Client: A loop aspartate on my target, UPF0301 protein HKN95_04390 from Actinomycetota, sits within reach of a nanobody's serine, threonine and arginine. The target sequence is: MTDSLVGRLLMATPSLLDPNFYRTAVLMIEHDEEGSLGVVLNRPLDIPVADYLDDWETLVVEPPVVFAGGPVQQEVALAVGRGPQSEGDISALIIGDIQLIDLDLDPAAVPFEQIRVFSGYAAWGPGQLEAELEEEAWWIVECDQEDPFTADPQALWSTILKRQGGRLALFATLPDDPGLN

The starting nanobody is: EVQLQASGGGLVQAGGSLRLSCAASGRTSLLSTAAWFRQAPGKEREFVTAINLQDGSTSYTDSVKGRFTISRDNAKNTVYLEMNSLKPEDTAVYYCATRFSGFRRNLGSPESYDYWGQGTQVTVSS

Predicted starting complex, target first:
């Protein structure tokens, strides 16, 4: 029996020192036997969304910049959003009211109220994520509906761990390593 | 990691019809837009039609409007091009292409597409 990780968060553990993932929270978008795909929620770039997607600008939550979603295919733009779903759903549900948004659509024709835009994504081949979980590179936690839209991305990792309580909350007090950022 | 397989080309008389297919495999869940382009000998690859895979909206270059219809079957990860009332000037290699949504916004431009099929020849005789 395979539990899907779609809609869950992968929290980089302190042992994960890869600069692409150090102190990251990853929202899982796809998880199956051919592999997995996610977006890093807490790596803002110094690139205003309006520079490329000005027709979407009014929906973008603060900070209104592109976030680095991961190291794979950085020319790809992915977006997550929330808002009421309409009949004839034009987006892919991730969890709750959080949906994967097709940025090729007309923003005037979609029901989304708030979005976040990502450049690139994180990807795992078959069995790769499972091996990393066995090596304790990631903790799996539930995603709150505010997490993908955080106004404070630098605090997101520690905020999510504090919310878990117990042992994980203790790790939220670890100092950052600026040399890996 | 997306592969596209185009098929359905061939030789047909003017006024005839053909149906092209483009089957996608691999990590297809994030694909946004599929398109057909064509390239006649000595000419640049040109946009023919596109379909948004989420909402089914379509666009067509002027010379094919009313004659060509793009459609999708998302369950089969396949896009179709129905070509009717074919003319000799429709003779070309037809390429299917697809993209994730991205920062390049001109969907009539080949540079906006991430994955390409190898093409299928359509020849329309007088």
């Amino acid at each position: 029996m395979t539990d899907s990780l779609v809609g869950r968060l992968l929290m980089a553990t302190p042992s994960l020192l890869d600069p692409n993932f150090y102190r990251t929270a990853v929202l899982m978008i796809e998880h199956d036997e051919e592999g997995s795909l996610g977006v890093v929620l807490n790596r803002p770039l110094d690139i205003p969304v309006a520079d490329y997607l000005d027709d979407w600008e009014t929906l973008v939550v603060e900070p209104p910049v592109v976030f680095a979603g991961g190291p794979v295919q950085q020319e790809v733009a992915l977006a997550v959003g929330r808002g009421p779903q309409s009949e004839g759903d034009i987006s892919a549900l991730i969890i709750g009211d959080i949906q994967l948004i097709d940025l090729d659509l007309d923003p005037a024709a979609v029901p989304f109220e708030q979005i976040r835009v990502f450049s690139g994504y994180a990807a795992w081949g078959p069995g790769q994520l499972e091996a990393e979980l066995e090596e304790e590179a990631w903790w799996i936690v539930e995603c709150d509906q505010e997490d993908p839209f955080t106004a404070d991305p630098q605090a997101l990792w520690s905020t999510i761990l504090k919310r878990q309580g117990g042992r994980l909350a203790l790790f939220a007090t670890l100092p950052d390593d600026p040399g890996l950022n | 990691e997306v592969q596209l397989q185009a098929s359905g080309g061939g030789l047909v008389q003017a006024g005839g019809s053909l149906r092209l297919s483009c089957a996608a495999s691999g990590r297809t869940s994030l694909l946004s837009t599929a398109a057909w382009f064509r390239q006649a000998p000595g000419k640049e690859r040109e946009f023919v039609t596109a379909i948004n895979l989420q909402d089914g909206s379509t666009s067509y270059t002027d010379s094919v409007k009313g004659r060509f219809t793009i459609s999708r079957d998302n369950a089969k990860n396949t896009v179709y091009l129905e070509m009717n009332s074919l003319k000799p000037e429709d003779t070309a290699v037809y390429y299917c292409a697809t993209r994730f949504s991205g920062f390049r916004r001109n969907l009539g431009s080949p540079e906006s597409y991430d994955y390409w099929g190898q093409g299928t020849q359509v020849t329309v005789s007088s």

Consultant: That is the target's Asp104, numbering each chain sequentially rather than by an antibody scheme. Every structure and outcome here is computed, and none is measured. Each substitution is made in the nanobody and judged against the incumbent, the best design so far.

Client: What does aspartate in place of Arg105 do?

Consultant: This CDR3 arginine lies against the target's Leu53 and forms a salt bridge with target Asp55. The substitution is predicted to weaken binding greatly. No reliable pose emerges, probably because an attractive charge becomes repulsive.

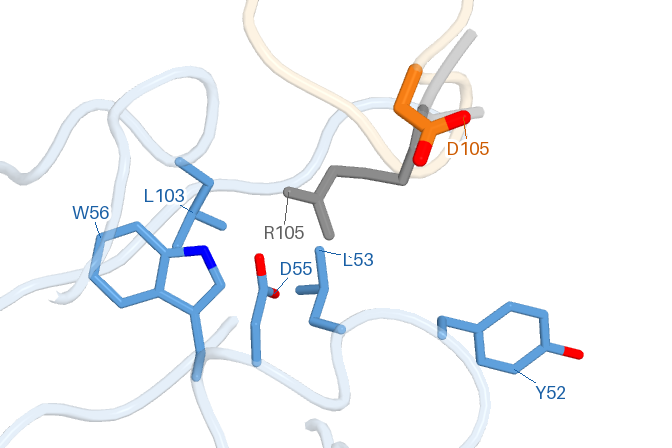
Aspartate in place of Arg105 near target Leu53 and Asp55, with the old side chain gray, the new one orange and target residues blue. Dashes in these pictures mark polar contacts in a single prediction; only those that persist from model to model count as bonds in the text.

Client: And valine in place of Leu107?

Consultant: Leu107, in CDR3, only grazes target Asp104. This mutant is predicted to bind far more weakly. Its placement is uncertain, and so slight a contact cannot explain the loss.

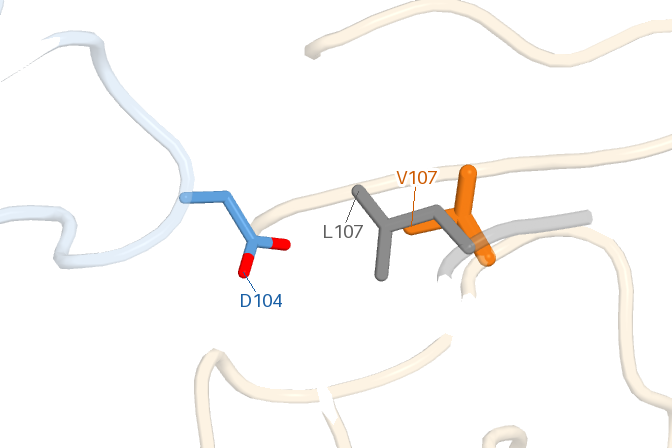
Valine in place of Leu107, near target Asp104.

Client: What about phenylalanine in place of Ser101?

Consultant: This CDR3 serine hydrogen-bonds to the target's Ala77 backbone, through both main chain and side chain, and touches Leu103. The change is predicted to weaken binding sharply. No dependable pose remains; the ring lacks a hydroxyl and probably does not fit.

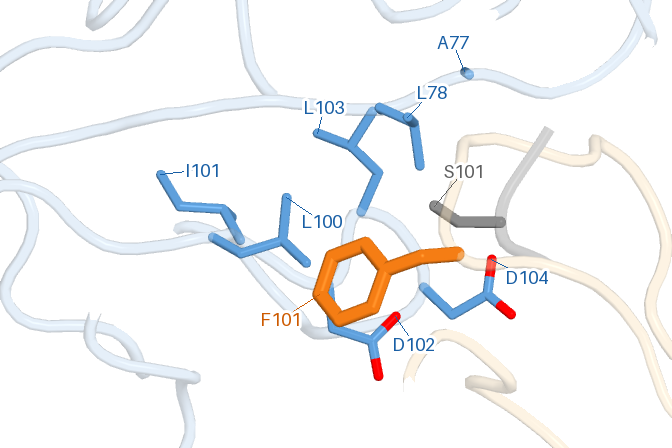
Phenylalanine in place of Ser101, laid onto the earlier pose beside target Ala77 and Leu103.

Client: Threonine in place of Arg99?

Consultant: Arg99, in CDR3, makes a salt bridge with target Asp104. The mutant is predicted to bind much more weakly. It finds no convincing pose, presumably because threonine has neither the charge nor the reach.

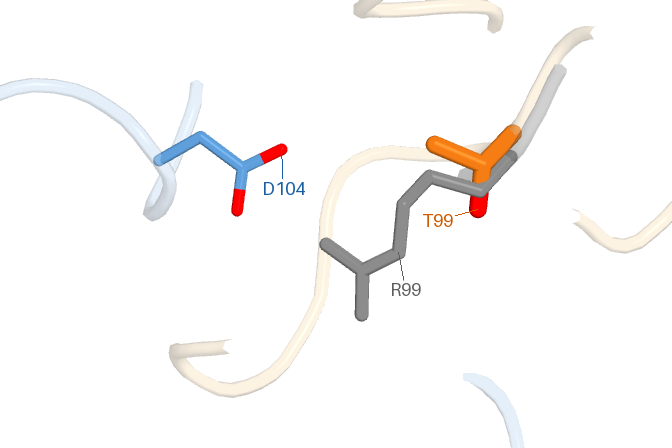
Threonine in place of Arg99, near target Asp104.

Client: How does phenylalanine in place of Tyr115 fare?

Consultant: Tyr115, ending CDR3, brushes target Gln73. Removing its hydroxyl is predicted to strengthen binding, so this mutant becomes the incumbent. The ring still brushes Gln73, while the nanobody's Gln54 leaves target Asp102. Neither observation explains the gain.

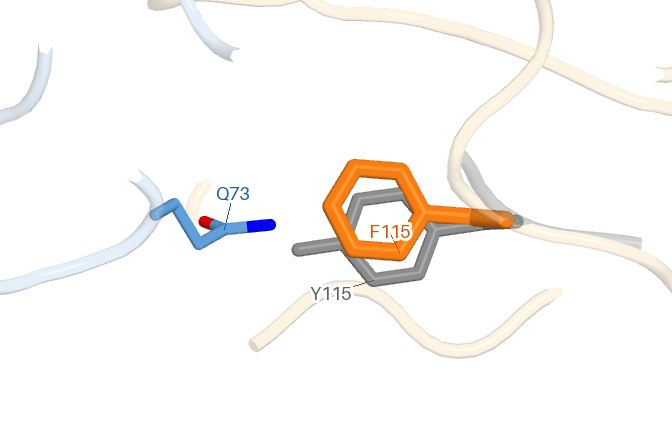
Phenylalanine in place of Tyr115, near target Gln73.

Client: And asparagine in place of Leu107?

Consultant: Starting from that marginal contact with target Asp104, the substitution is predicted to weaken binding severely. Asparagine makes no lasting target contact. Despite gains elsewhere, the nanobody's Ser101 and Phe103 lose hydrogen bonds to the target backbone, suggesting that leucine supports CDR3's shape.

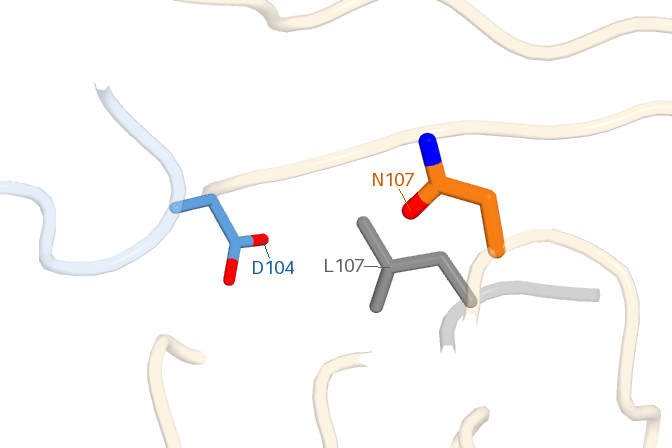
Asparagine in place of Leu107, near target Asp104.

Client: What happens with arginine in place of Ser32?

Consultant: This CDR1 serine hydrogen-bonds to target Asp102 and Asp104. The mutant is predicted to bind more weakly. Arginine merely rests against Asp102, and the nanobody's Ser101 shifts a hydrogen bond from target Ala77 to Leu103. A compact hydroxyl apparently suits these acids better than a long cation.

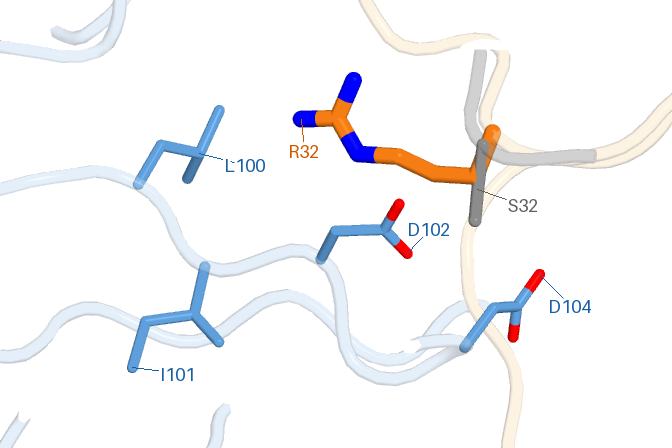
Arginine in place of Ser32, beside target Asp102 and Asp104.

Client: Isoleucine in place of the nanobody's Asp55?

Consultant: That CDR2 aspartate lies against target Leu105. Replacing it is predicted to weaken binding. Isoleucine keeps Leu105 and adds target Ile90, a seemingly good hydrophobic match, so the contacts leave this loss unexplained.

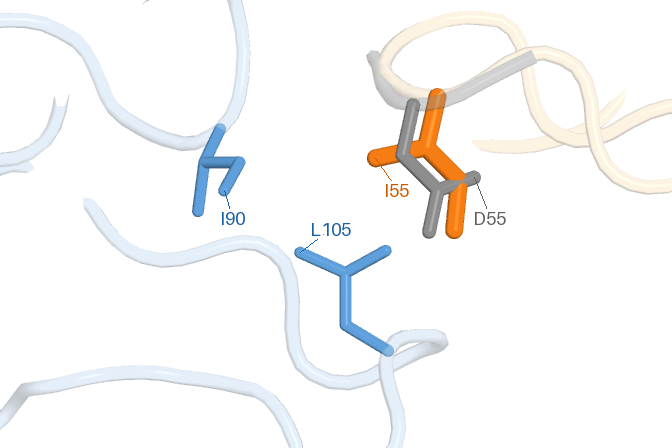
Isoleucine in place of the nanobody's Asp55, beside target Ile90 and Leu105.

Client: What about tyrosine in place of Ser101?

Consultant: The serine holds the target's Ala77 backbone and touches Leu103. This mutant is predicted to bind far more weakly. Tyrosine meets target Leu78, Leu100, Ile101 and Asp102, but the nanobody shifts, and its Ser32 and Thr33 lose their hydrogen bonds to the target's aspartates. As with phenylalanine, bulk is the likely problem.

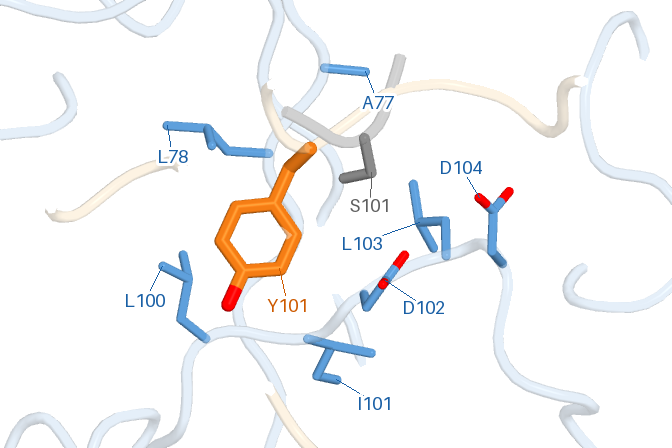
Tyrosine in place of Ser101, among target Ala77, Leu78, Leu100, Ile101 and Asp102.

Client: And methionine in place of Leu107?

Consultant: The leucine scarcely reaches target Asp104. Methionine is predicted to weaken binding, though less than valine or asparagine. It contacts Asp104 more fully, but the nanobody's Phe103 loses target Val76 and its backbone bond to Glu75. Perhaps CDR3 depends on leucine's shape, which methionine imitates best.

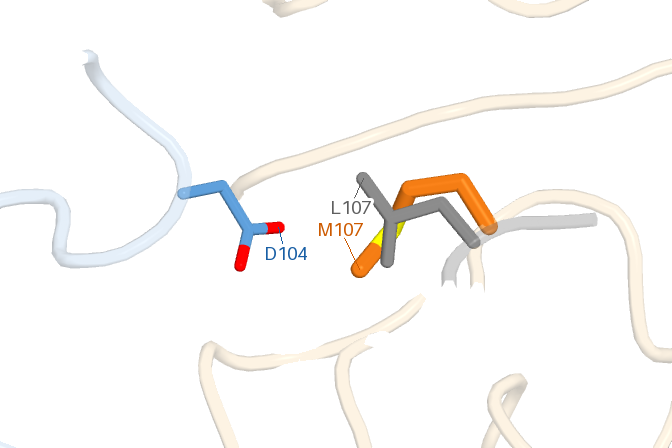
Methionine in place of Leu107, beside target Asp104.

Client: Phenylalanine in place of Leu30?

Consultant: Leu30, in CDR1, sits on target Leu37. The mutant is predicted to bind more weakly. The ring adds target Ile29, Glu30 and Leu100, yet the nanobody's Phe103 loses target Val76. Extra bulk here may unsettle the fit of CDR3.

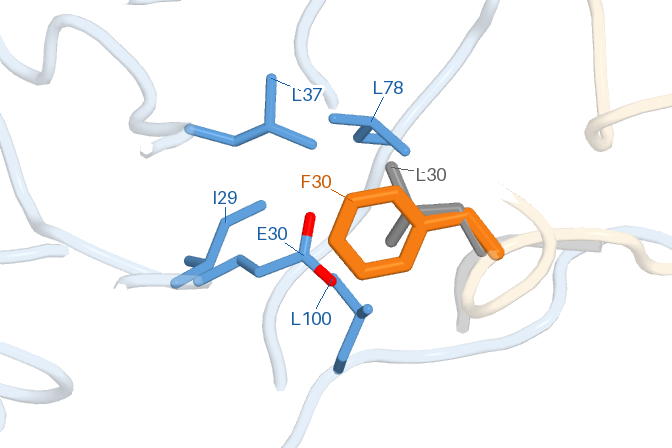
Phenylalanine in place of Leu30, among target Ile29, Glu30, Leu37 and Leu100.

Client: What does serine in place of Asp114 do?

Consultant: This CDR3 aspartate lies close to target Glu75, also negative. The substitution is predicted to strengthen binding and joins Phe115 in the incumbent. Serine has no persistent target contact, and the nanobody's Gln54 regains target Asp102. Relief of charge repulsion is the likely benefit.

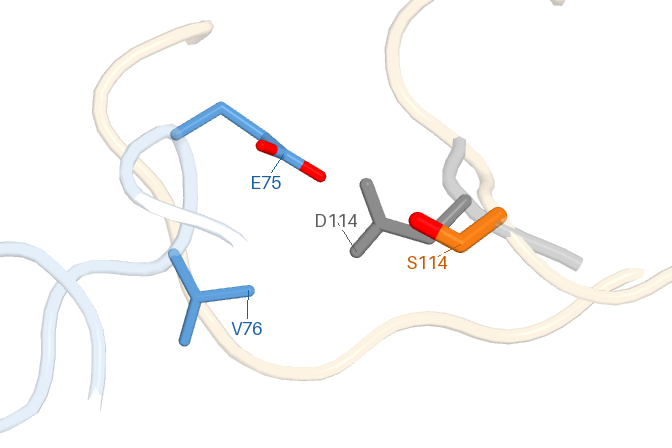
Serine in place of Asp114, near target Glu75 and Val76.

Client: And leucine in place of Gln54?

Consultant: This CDR2 glutamine rests against target Asp102. The change is predicted to weaken binding. Leucine contacts target Ile90 instead, and the nanobody's Leu30 loses target Leu100. A polar side chain probably makes a better neighbour for the aspartate.

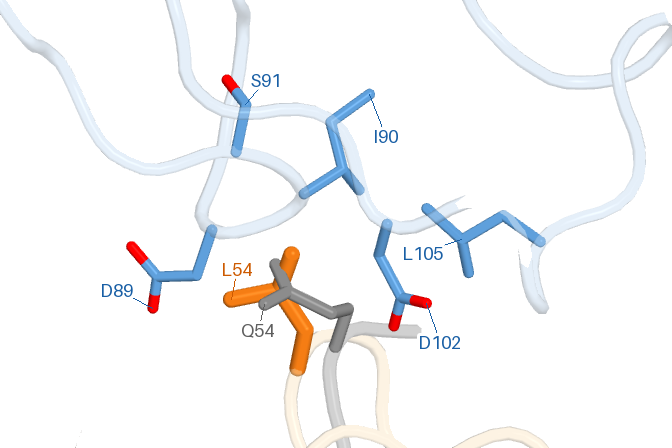
Leucine in place of Gln54, near target Ile90 and Asp102.

Client: How about aspartate in place of Gly102?

Consultant: This CDR3 glycine lightly touches target Glu75, Val76, Ala77 and Asp104. The mutant is predicted to bind more tightly and becomes the incumbent. Aspartate lies against Glu75, an unlikely partner by charge. The nanobody's Arg105, however, trades target Asp55 for a salt bridge with Asp104 and a hydrogen bond to the Leu103 backbone, which may account for the gain.

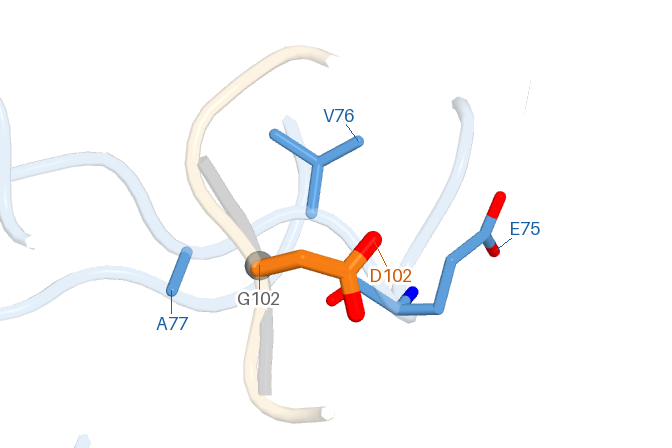
Aspartate in place of Gly102, beside target Glu75, Val76 and Ala77.

Client: Isoleucine in place of Phe103?

Consultant: This CDR3 ring nestles among target Tyr52, Leu53, Val66, Glu75, Val76, Ala77, Val117 and Ser119, and its backbone bonds to Glu75. The substitution is predicted to weaken binding greatly. Isoleucine retains only Tyr52, probably being too short to fill the pocket.

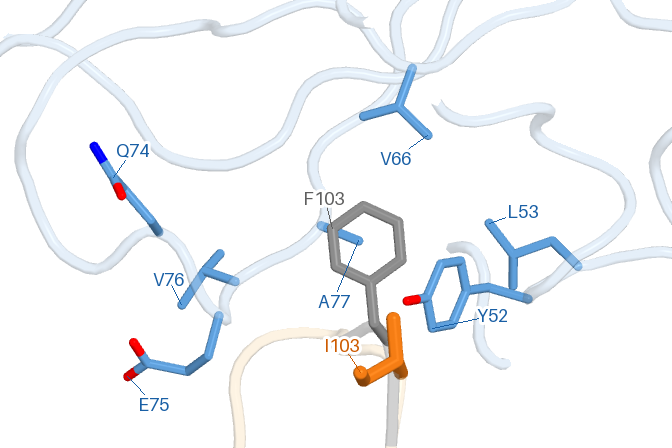
Isoleucine in place of Phe103, near target Tyr52, Leu53, Val66 and Val76.

Client: And lysine in place of Arg99?

Consultant: The arginine pairs with target Asp104. With lysine, the nanobody is predicted to bind much more weakly. As with threonine, no trustworthy pose appears. Charge alone seems insufficient; arginine's reach and broad hydrogen-bonding tip may both matter.

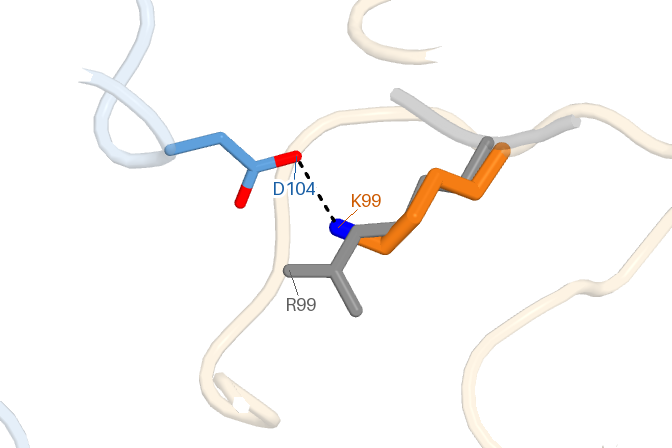
Lysine in place of Arg99, near target Asp104.

Client: What about isoleucine in place of Arg105?

Consultant: In the incumbent, Arg105 touches target Leu53 and bonds to Asp104 and the Leu103 backbone. This substitution is predicted to weaken binding sharply. Isoleucine just skims target Tyr52, and the nanobody's Phe100 and Ser101 lose contacts too. Together with the aspartate mutant, this suggests a need for a long, positive side chain.

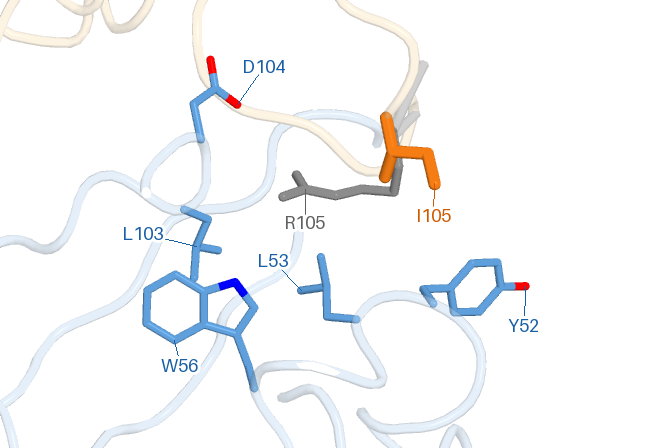
Isoleucine in place of Arg105, near target Tyr52, Leu53, Leu103 and Asp104.

Client: Which design is best overall?

Consultant: The one carrying phenylalanine in place of Tyr115, serine in place of Asp114 and aspartate in place of Gly102. It is predicted to bind far more tightly than the starting nanobody, with a confidently modelled interface. Its sequence is: EVQLQASGGGLVQAGGSLRLSCAASGRTSLLSTAAWFRQAPGKEREFVTAINLQDGSTSYTDSVKGRFTISRDNAKNTVYLEMNSLKPEDTAVYYCATRFSDFRRNLGSPESYSFWGQGTQVTVSS

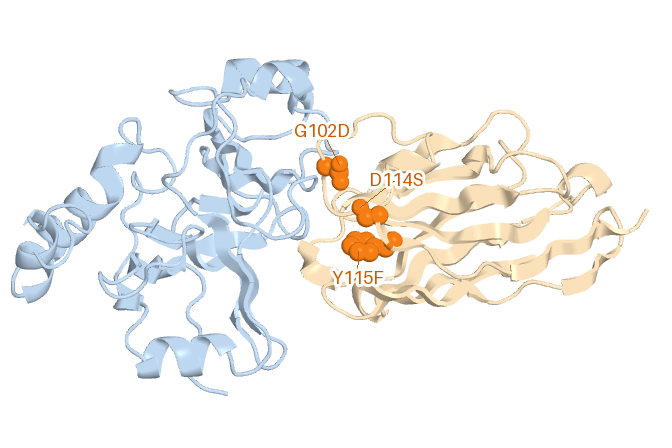
The final complex, with the target pale blue, the nanobody pale orange and side chains that differ from the start as orange spheres.

Client: So what does this target want from a binder?

Consultant: The predictions favor a CDR3 with Phe103 filling a largely hydrophobic pocket, a small Ser101 against the target's Ala77 backbone, and arginines at 99 and 105 engaging target Asp104. The nanobody's Leu107 appears to support that loop, while its Asp102, neutral Ser114 and Phe115 are favored despite little direct contact.

Around that core, the models favor the nanobody's polar Ser32 and Gln54 beside the target's aspartates, along with its own Leu30 and Asp55. They argue against rings at 101, replacing either CDR3 arginine, negative charge at 114, and adding hydrophobic bulk merely to touch more of the target.